The target is an ester cyclase from Actinomycetes.

Target sequence: MTAADNKAVIRRFLDEVVGQGRLDLADELCSPDVVNHAAAPERQHGVENIKTVLGFSLGAQPDQRWTERHFIADDDLVVVYGRREGTWQAPGFLGVPTPSSGKVSVELAHMFRLRDAKIVEHWAVRDDLGMLQQLGAISAGS

Starting binder: MYKFDKDDIEKLKALERKFIKIVESSDDDGSGEVLRELLSLANDYIKLYYYALKNANIDIFDVVSF

The two are predicted to dock like this:
Amino acid sequence: MTAADNKAVIRRFLDEVVGQGRLDLADELCSPDVVNHAAAPERQHGVENIKTVLGFSLGAQPDQRWTERHFIADDDLVVVYGRREGTWQAPGFLGVPTPSSGKVSVELAHMFRLRDAKIVEHWAVRDDLGMLQQLGAISAGS
Amino acid sequence: MYKFDKDDIEKLKALERKFIKIVESSDDDGSGEVLRELLSLANDYIKLYYYALKNANIDIFDVVSF
Repeated sequence: MTAADNKAVIRRFLDEVVGQGRLDLADELCSPDVVNHAAAPERQHGVENIKTVLGFSLGAQPDQRWTERHFIADDDLVVVYGRREGTWQAPGFLGVPTPSSGKVSVELAHMFRLRDAKIVEHWAVRDDLGMLQQLGAISAGS
Repeated sequence: MYKFDKDDIEKLKALERKFIKIVESSDDDGSGEVLRELLSLANDYIKLYYYALKNANIDIFDVVSF
């Protein structure tokens, strides 16, 4: 599989599974044993947990969209970097105690490993702290 | 409202900035060395993030941006 083939899998995942809410397609695009390093420990393993975490994300920001998106790939790794915007629906979902709804705009990156054109691992470098600050949910200490 | 340790926030922001700088300055033709460095930074970021959540007494936090 080429880097271009791997980019196409990730573009399809982000556009169709996430962007269109086609969570059923995660079964096609992910290994059953996929590992999401960016999830809470109890939800890191398996494609069903990917669907669960995506369901939380789409419930909290149903209008989320990328406003800028770039791909870098080599060998079995793909990085997607850019900016995502959306409207956070208070109180959000499990583990995010936000008192208000509001517009958020964050820079983020996702990193994926693929094997045989299927996602086998995921990492995120996300500005969740910036997002929570925009929503008034946290402070940087007093 | 949760209060994060200022040093934890600063370290997380520094790792994020380093990751983003490398991505922004990278050729899109792919470099195995660059991607392996980005992977190392992503692992460091995730570990520090969970450490920061523990220090802030936050039990669970999932990726909201997946």

Every structure and binding outcome here is a prediction from a modeled interface, not a measurement.

Evaluate V64L, at a binder loop residue resting on target Met131: better binder, worse binder, or equivalent?

Prediction: Equivalent. The leucine lies against target Ala38 instead, and its backbone hydrogen-bonds to target Asp128. These contacts probably just replace what is lost. The starting design remains the running best.

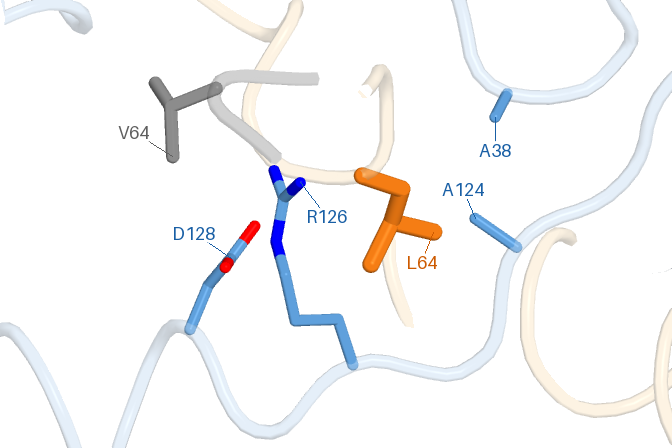
V64L near target Ala38 and Asp128, with the old binder overlaid on the new pose (old side chain gray, new orange, target blue). Only one of the repeated predictions is pictured each time, with dashes for its possible hydrogen bonds; the text goes by what most predictions agree on, which may be fewer bonds.

Binder loop residue Ile60 grazes target Gly95. Does I60D improve binding?

Prediction: No, it's roughly neutral. The aspartate only skims target Leu94 and Gly95, so the position may be exposed enough to tolerate charge. Ile60 stays.

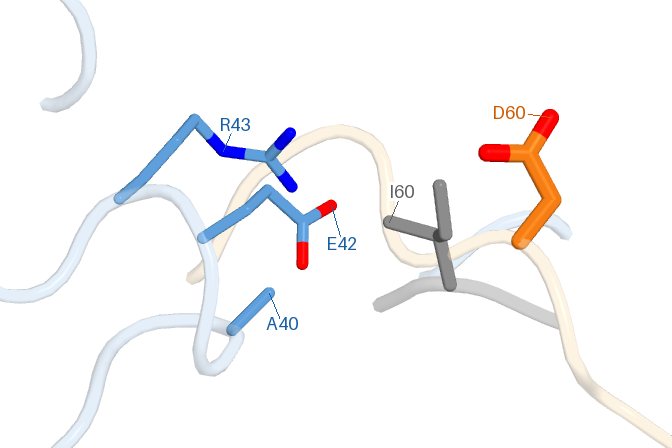
I60D with target Ala40, Glu42 and Arg43.

On the binder's first helix, Phe19 contacts target Val79, Ala109 and Val125; on its second, Ile46 contacts target His37, Ala38 and Trp123. Rank F19I, I46R and I60W together against the running best: which binds more strongly?

Prediction: The running best, by far. Binder Ile19 retains only target Val125, and binder Arg46 makes little contact. Lost hydrophobic packing on both helices probably outweighs the new tryptophan's contact with target Ala40 and Pro41. All three mutations are dropped.

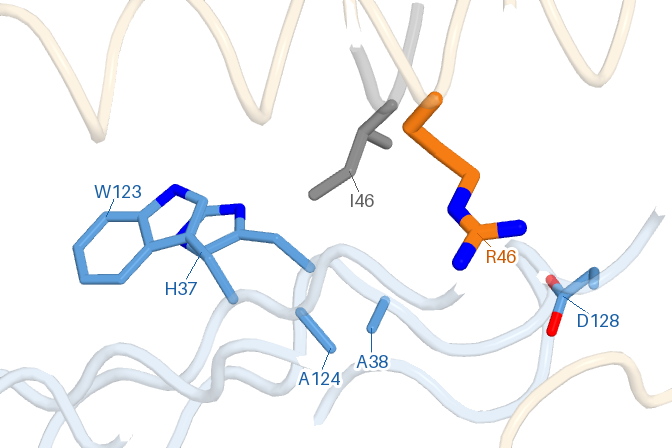
I46R with target His37, Ala38 and Trp123.

Tyr50, on the binder's second helix, hydrogen-bonds to the backbone of target Ala39 and Ala40. Does the Y50L candidate bind more tightly than the running best?

Prediction: No, binding is essentially unchanged. Leucine lacks the hydroxyl and merely brushes target Ala39, suggesting that those bonds add little here. Tyr50 stays.

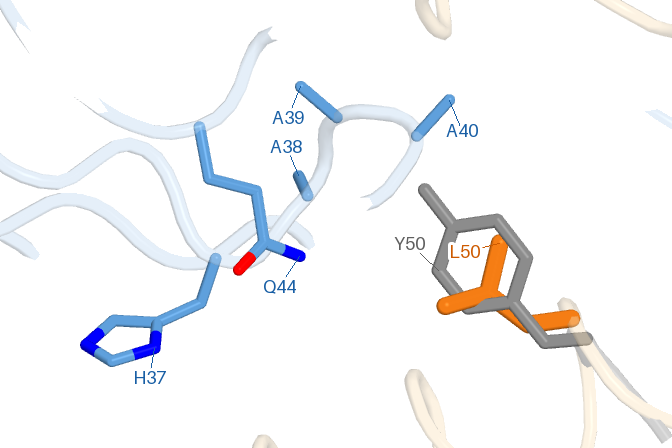
Y50L with target Ala38, Ala39 and Ala40.

Evaluate F61A, at a binder loop residue scarcely touching target Ala40 and Arg126: better, worse, or equivalent?

Prediction: Better binder. The alanine's backbone hydrogen-bonds to target Arg43, and binder Tyr50 gains packing against target Ala38 and Ala39. Removing an underused ring may let the loop settle. F61A is carried forward.

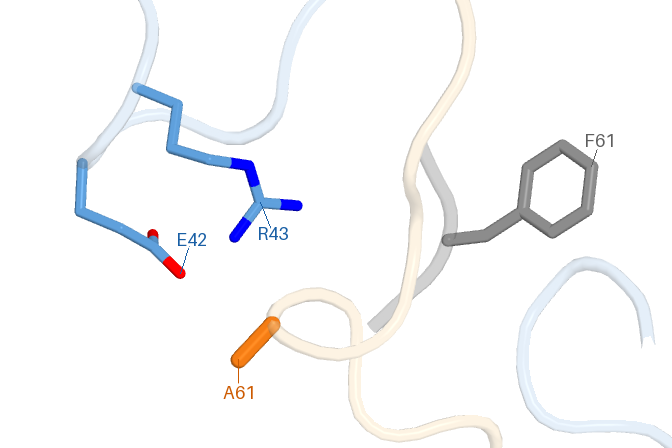
F61A near target Glu42 and Arg43, with the old binder overlaid on the new pose.

Binder loop residue Asp28 hydrogen-bonds through its backbone to target Lys7 and Ala73, and the binder's helical Asn43 bonds to target Trp123. The binder's terminal Phe66 nestles among target Phe13, Ile50, Val53, Leu54, His110, Phe112 and His122. Do D28G, N43Q and F66A together improve binding?

Prediction: No, they make binding worse. All three new residues make only glancing contact. Emptying the largely hydrophobic pocket is a plausible cause, though the lost hydrogen bonds may contribute. None is kept.

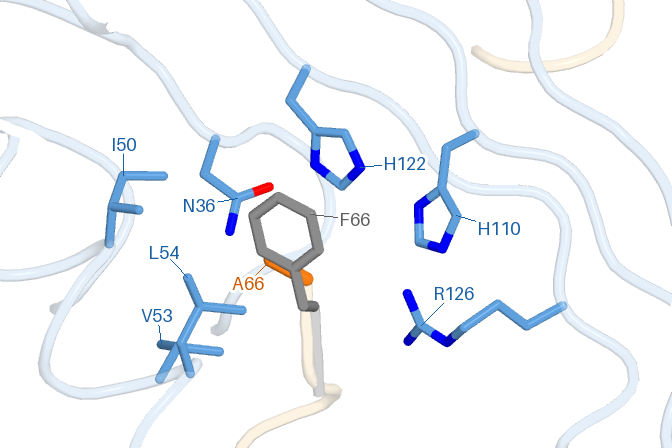
F66A with target Val53, Leu54, His110 and His122.

In the binder's loops, Ser26 grazes target Ile72, and Val64 now rests on target Val53 and Phe56. The binder's helical Tyr45 contacts target Val125 and hydrogen-bonds to the backbone of target Arg126. Which binds more strongly, the running best or a candidate with S26A, Y45M and V64P?

Prediction: The running best, by a wide margin. The alanine still grazes, the methionine keeps only target Val125, and the proline shifts to target Ser57 and Phe93. Losing the aromatic ring or stiffening the tail could be responsible. The candidate is discarded.

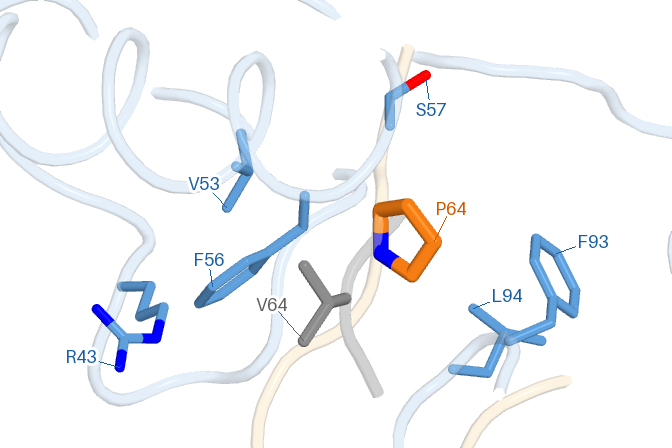
V64P with target Val53, Phe56, Ser57 and Phe93.

Near the binder's N-terminus, Tyr2 contacts target Val96 and Pro97. The binder's helical Leu35 meets target Asp74, Leu77 and Met111, while binder loop residue Asp62 skims target Arg43, Leu94 and Gly95. Does a candidate with Y2P, L35M and D62K bind more tightly?

Prediction: Yes, it binds more tightly. The proline sits against target Val96 and Ile138, the methionine spans target Ile72, Ala73, Leu77 and Val78, and the lysine meets target Gly95. Flexible methionine may suit these hydrophobic strands, but no single mutation can be credited. All three join the running best.

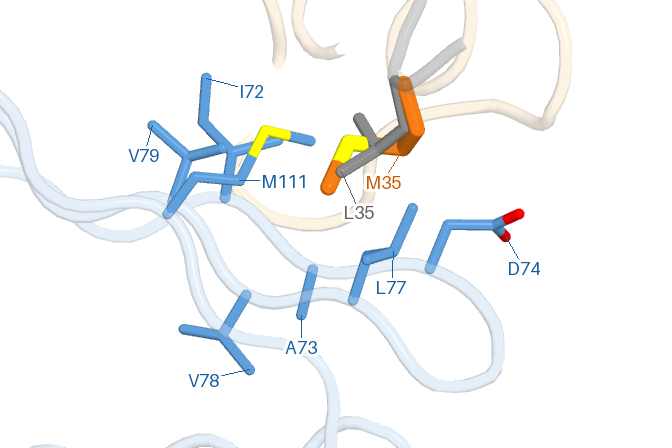
L35M with target Ile72, Ala73, Leu77 and Val78.

Evaluate Y45F, where the binder's tyrosine contacts target Val125 and bonds to the backbone of target Arg126: better, worse, or equivalent?

Prediction: Equivalent. Phenylalanine lies against both residues without the hydrogen bond, so the hydroxyl seems dispensable. Tyr45 stays.

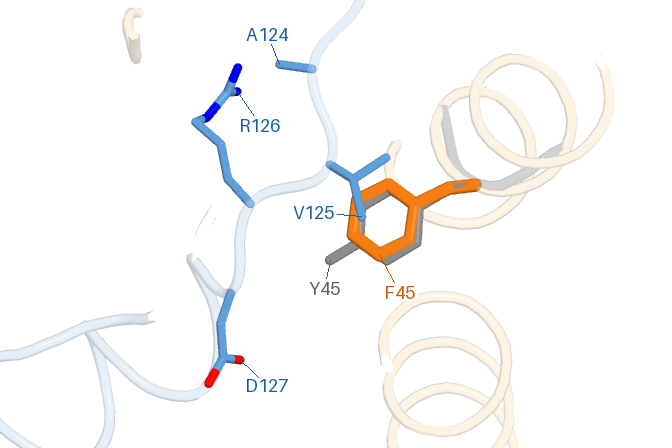
Y45F with target Val125 and Arg126.

Ile9, on the binder's first helix, now only brushes target Leu129. Does I9V improve binding?

Prediction: No, it's roughly neutral. Valine makes the same light contact, so the extra carbon probably does little. Ile9 stays.

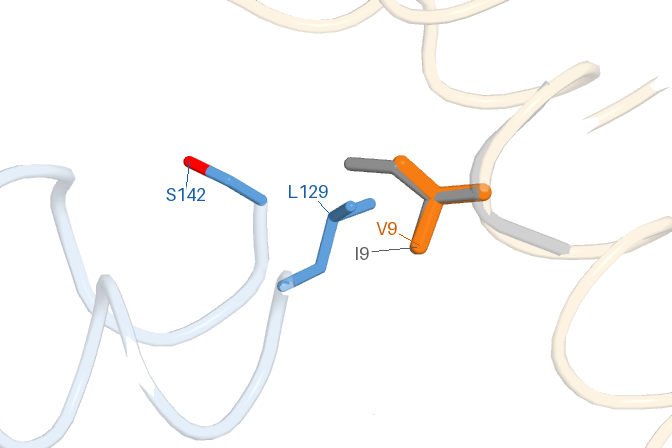
I9V with target Leu129 and Ser142.

Binder Asp28 still makes backbone hydrogen bonds to target Lys7 and Ala73. Rank D28G alone against the running best: which binds more strongly?

Prediction: Neither; they look equivalent. Both bonds disappear, as does the salt bridge from binder Asp29 to target Lys7. This loop seems to contribute little, which points to N43Q or F66A in the earlier combination. Asp28 stays.

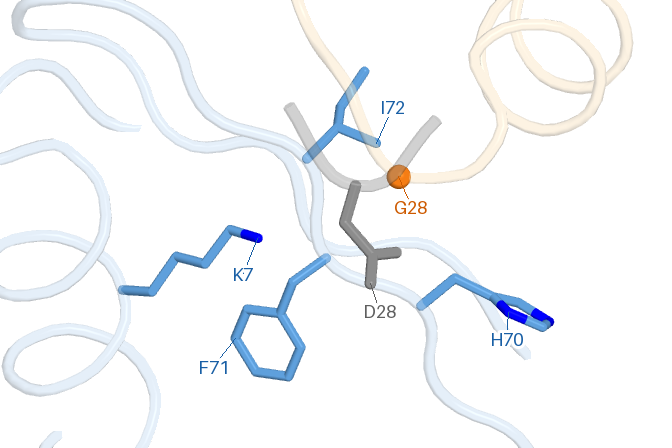
D28G with target Lys7, Phe71 and Ile72.

Glu16, on the binder's first helix, touches target Val125 near the like-charged target Glu107 and Asp127. Binder Val64 rests on target Val53 and Phe56. Does a candidate combining E16Q, D28G and V64L bind more tightly?

Prediction: No, binding is essentially unchanged. The glutamine hydrogen-bonds to the backbone of target Glu107, the leucine adds contact with target Arg43, and the glycine again loses the loop's bonds. Any relief of repulsion may be small or offset. None is kept.

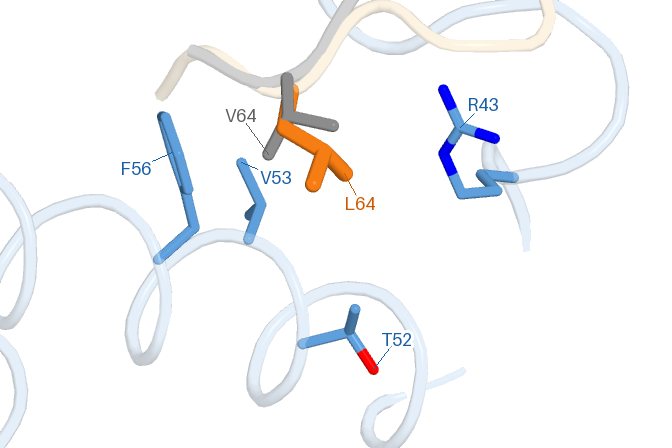
V64L with target Arg43, Val53 and Phe56.

Binder Met1 contacts target Ala137 and Ile138, binder Phe19 covers target Val79, Ala109 and Val125, and binder Phe66 fills its pocket. Evaluate M1T, F19I and F66V together: better, worse, or equivalent?

Prediction: Worse binder. The threonine hardly reaches the target, the isoleucine retains only target Val125, and the valine's packing shrinks to target Val53. Smaller side chains probably cannot cover what the rings did, although their separate effects are unknown. All are dropped.

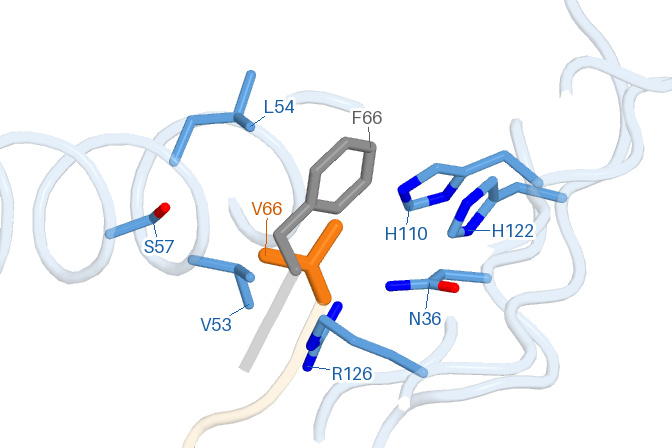
F66V with target Val53, Leu54, His110 and His122.

Lys13, on the binder's first helix, now has no consistent target contact. Does K13Y improve binding?

Prediction: No, it's roughly neutral. Tyrosine hydrogen-bonds to target Asp127 and the backbone of target Gly130; the contacts do not explain the lack of gain. Lys13 stays.

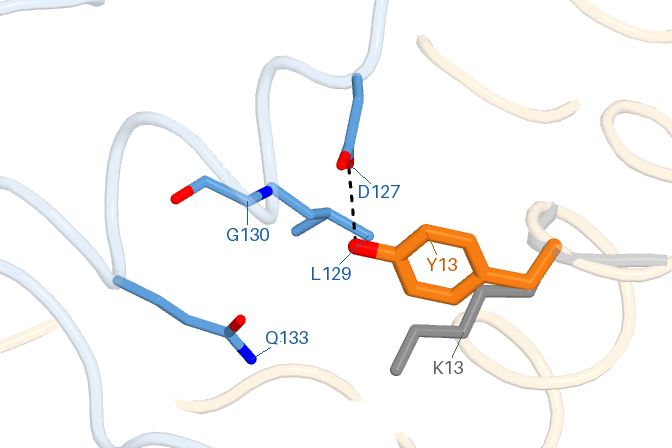
K13Y with target Asp127 and Gly130.

Binder loop residue Ile58 leans on target Val96. Rank I58M against the running best: which binds more strongly?

Prediction: Neither; they look equivalent. Methionine contacts target Leu94 instead, apparently an even hydrophobic trade. Ile58 stays.

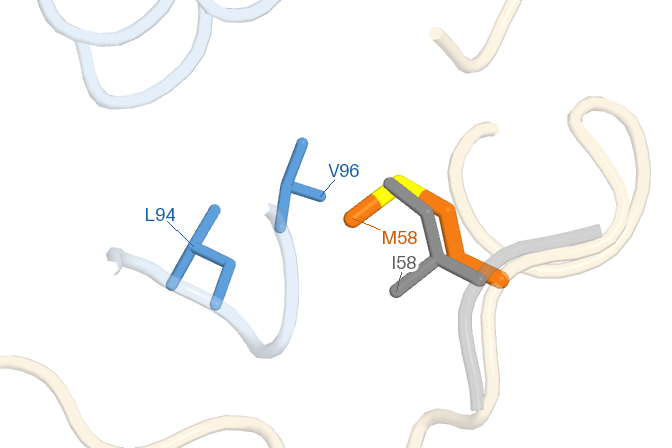
I58M with target Leu94 and Val96.

Binder loop residue Asp29 forms a salt bridge with target Lys7. Does the D29V candidate bind more tightly?

Prediction: No, binding is essentially unchanged. Valine gives up the bridge and only skims target Ile72 and Ala73. Competition from water may leave that ion pair worth little. Asp29 stays.

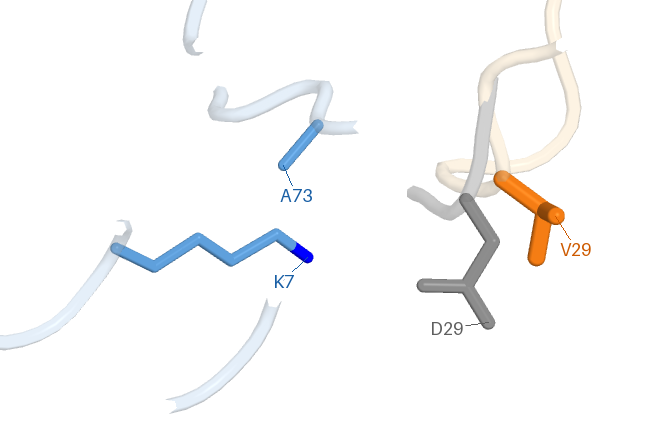
D29V with target Lys7 and Ala73.

The overall best carries Y2P, L35M, F61A and D62K, and is predicted to bind far better than the start, with a confidently modeled interface.

Final binder: MPKFDKDDIEKLKALERKFIKIVESSDDDGSGEVMRELLSLANDYIKLYYYALKNANIDIAKVVSF

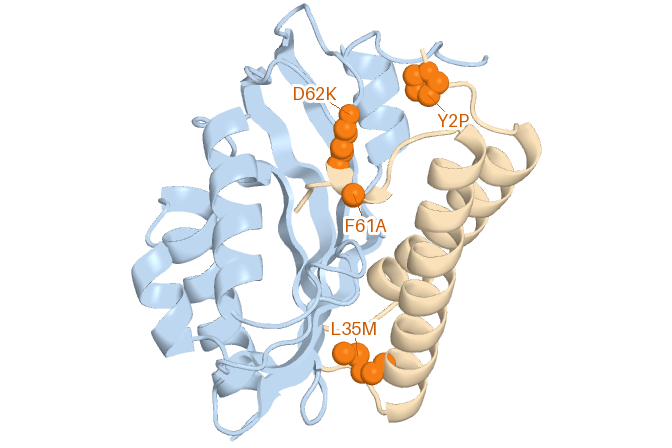
The final complex, with the target pale blue, the binder pale orange and the mutated side chains as orange spheres.

For this target, the predictions favor broad hydrophobic coverage. That appears to mean a large aromatic at binder position 66 for the pocket around target Phe13, Val53 and Leu54, another at 19 over target Val79, Ala109 and Val125, and a nonpolar side chain at 46 beside target Trp123. Shrinking those rings, placing charge at 46, or pairing methionine at 45 with proline at 64 looks unfavorable, though each warning comes from combined mutations.

The clearest single preference is for small alanine over phenylalanine at binder position 61. Binder Pro2, Met35 and Lys62 are favored as a set, and either tyrosine or phenylalanine serves at 45. Adding or removing polar contacts at binder positions 13, 28, 29 and 50 makes little predicted difference.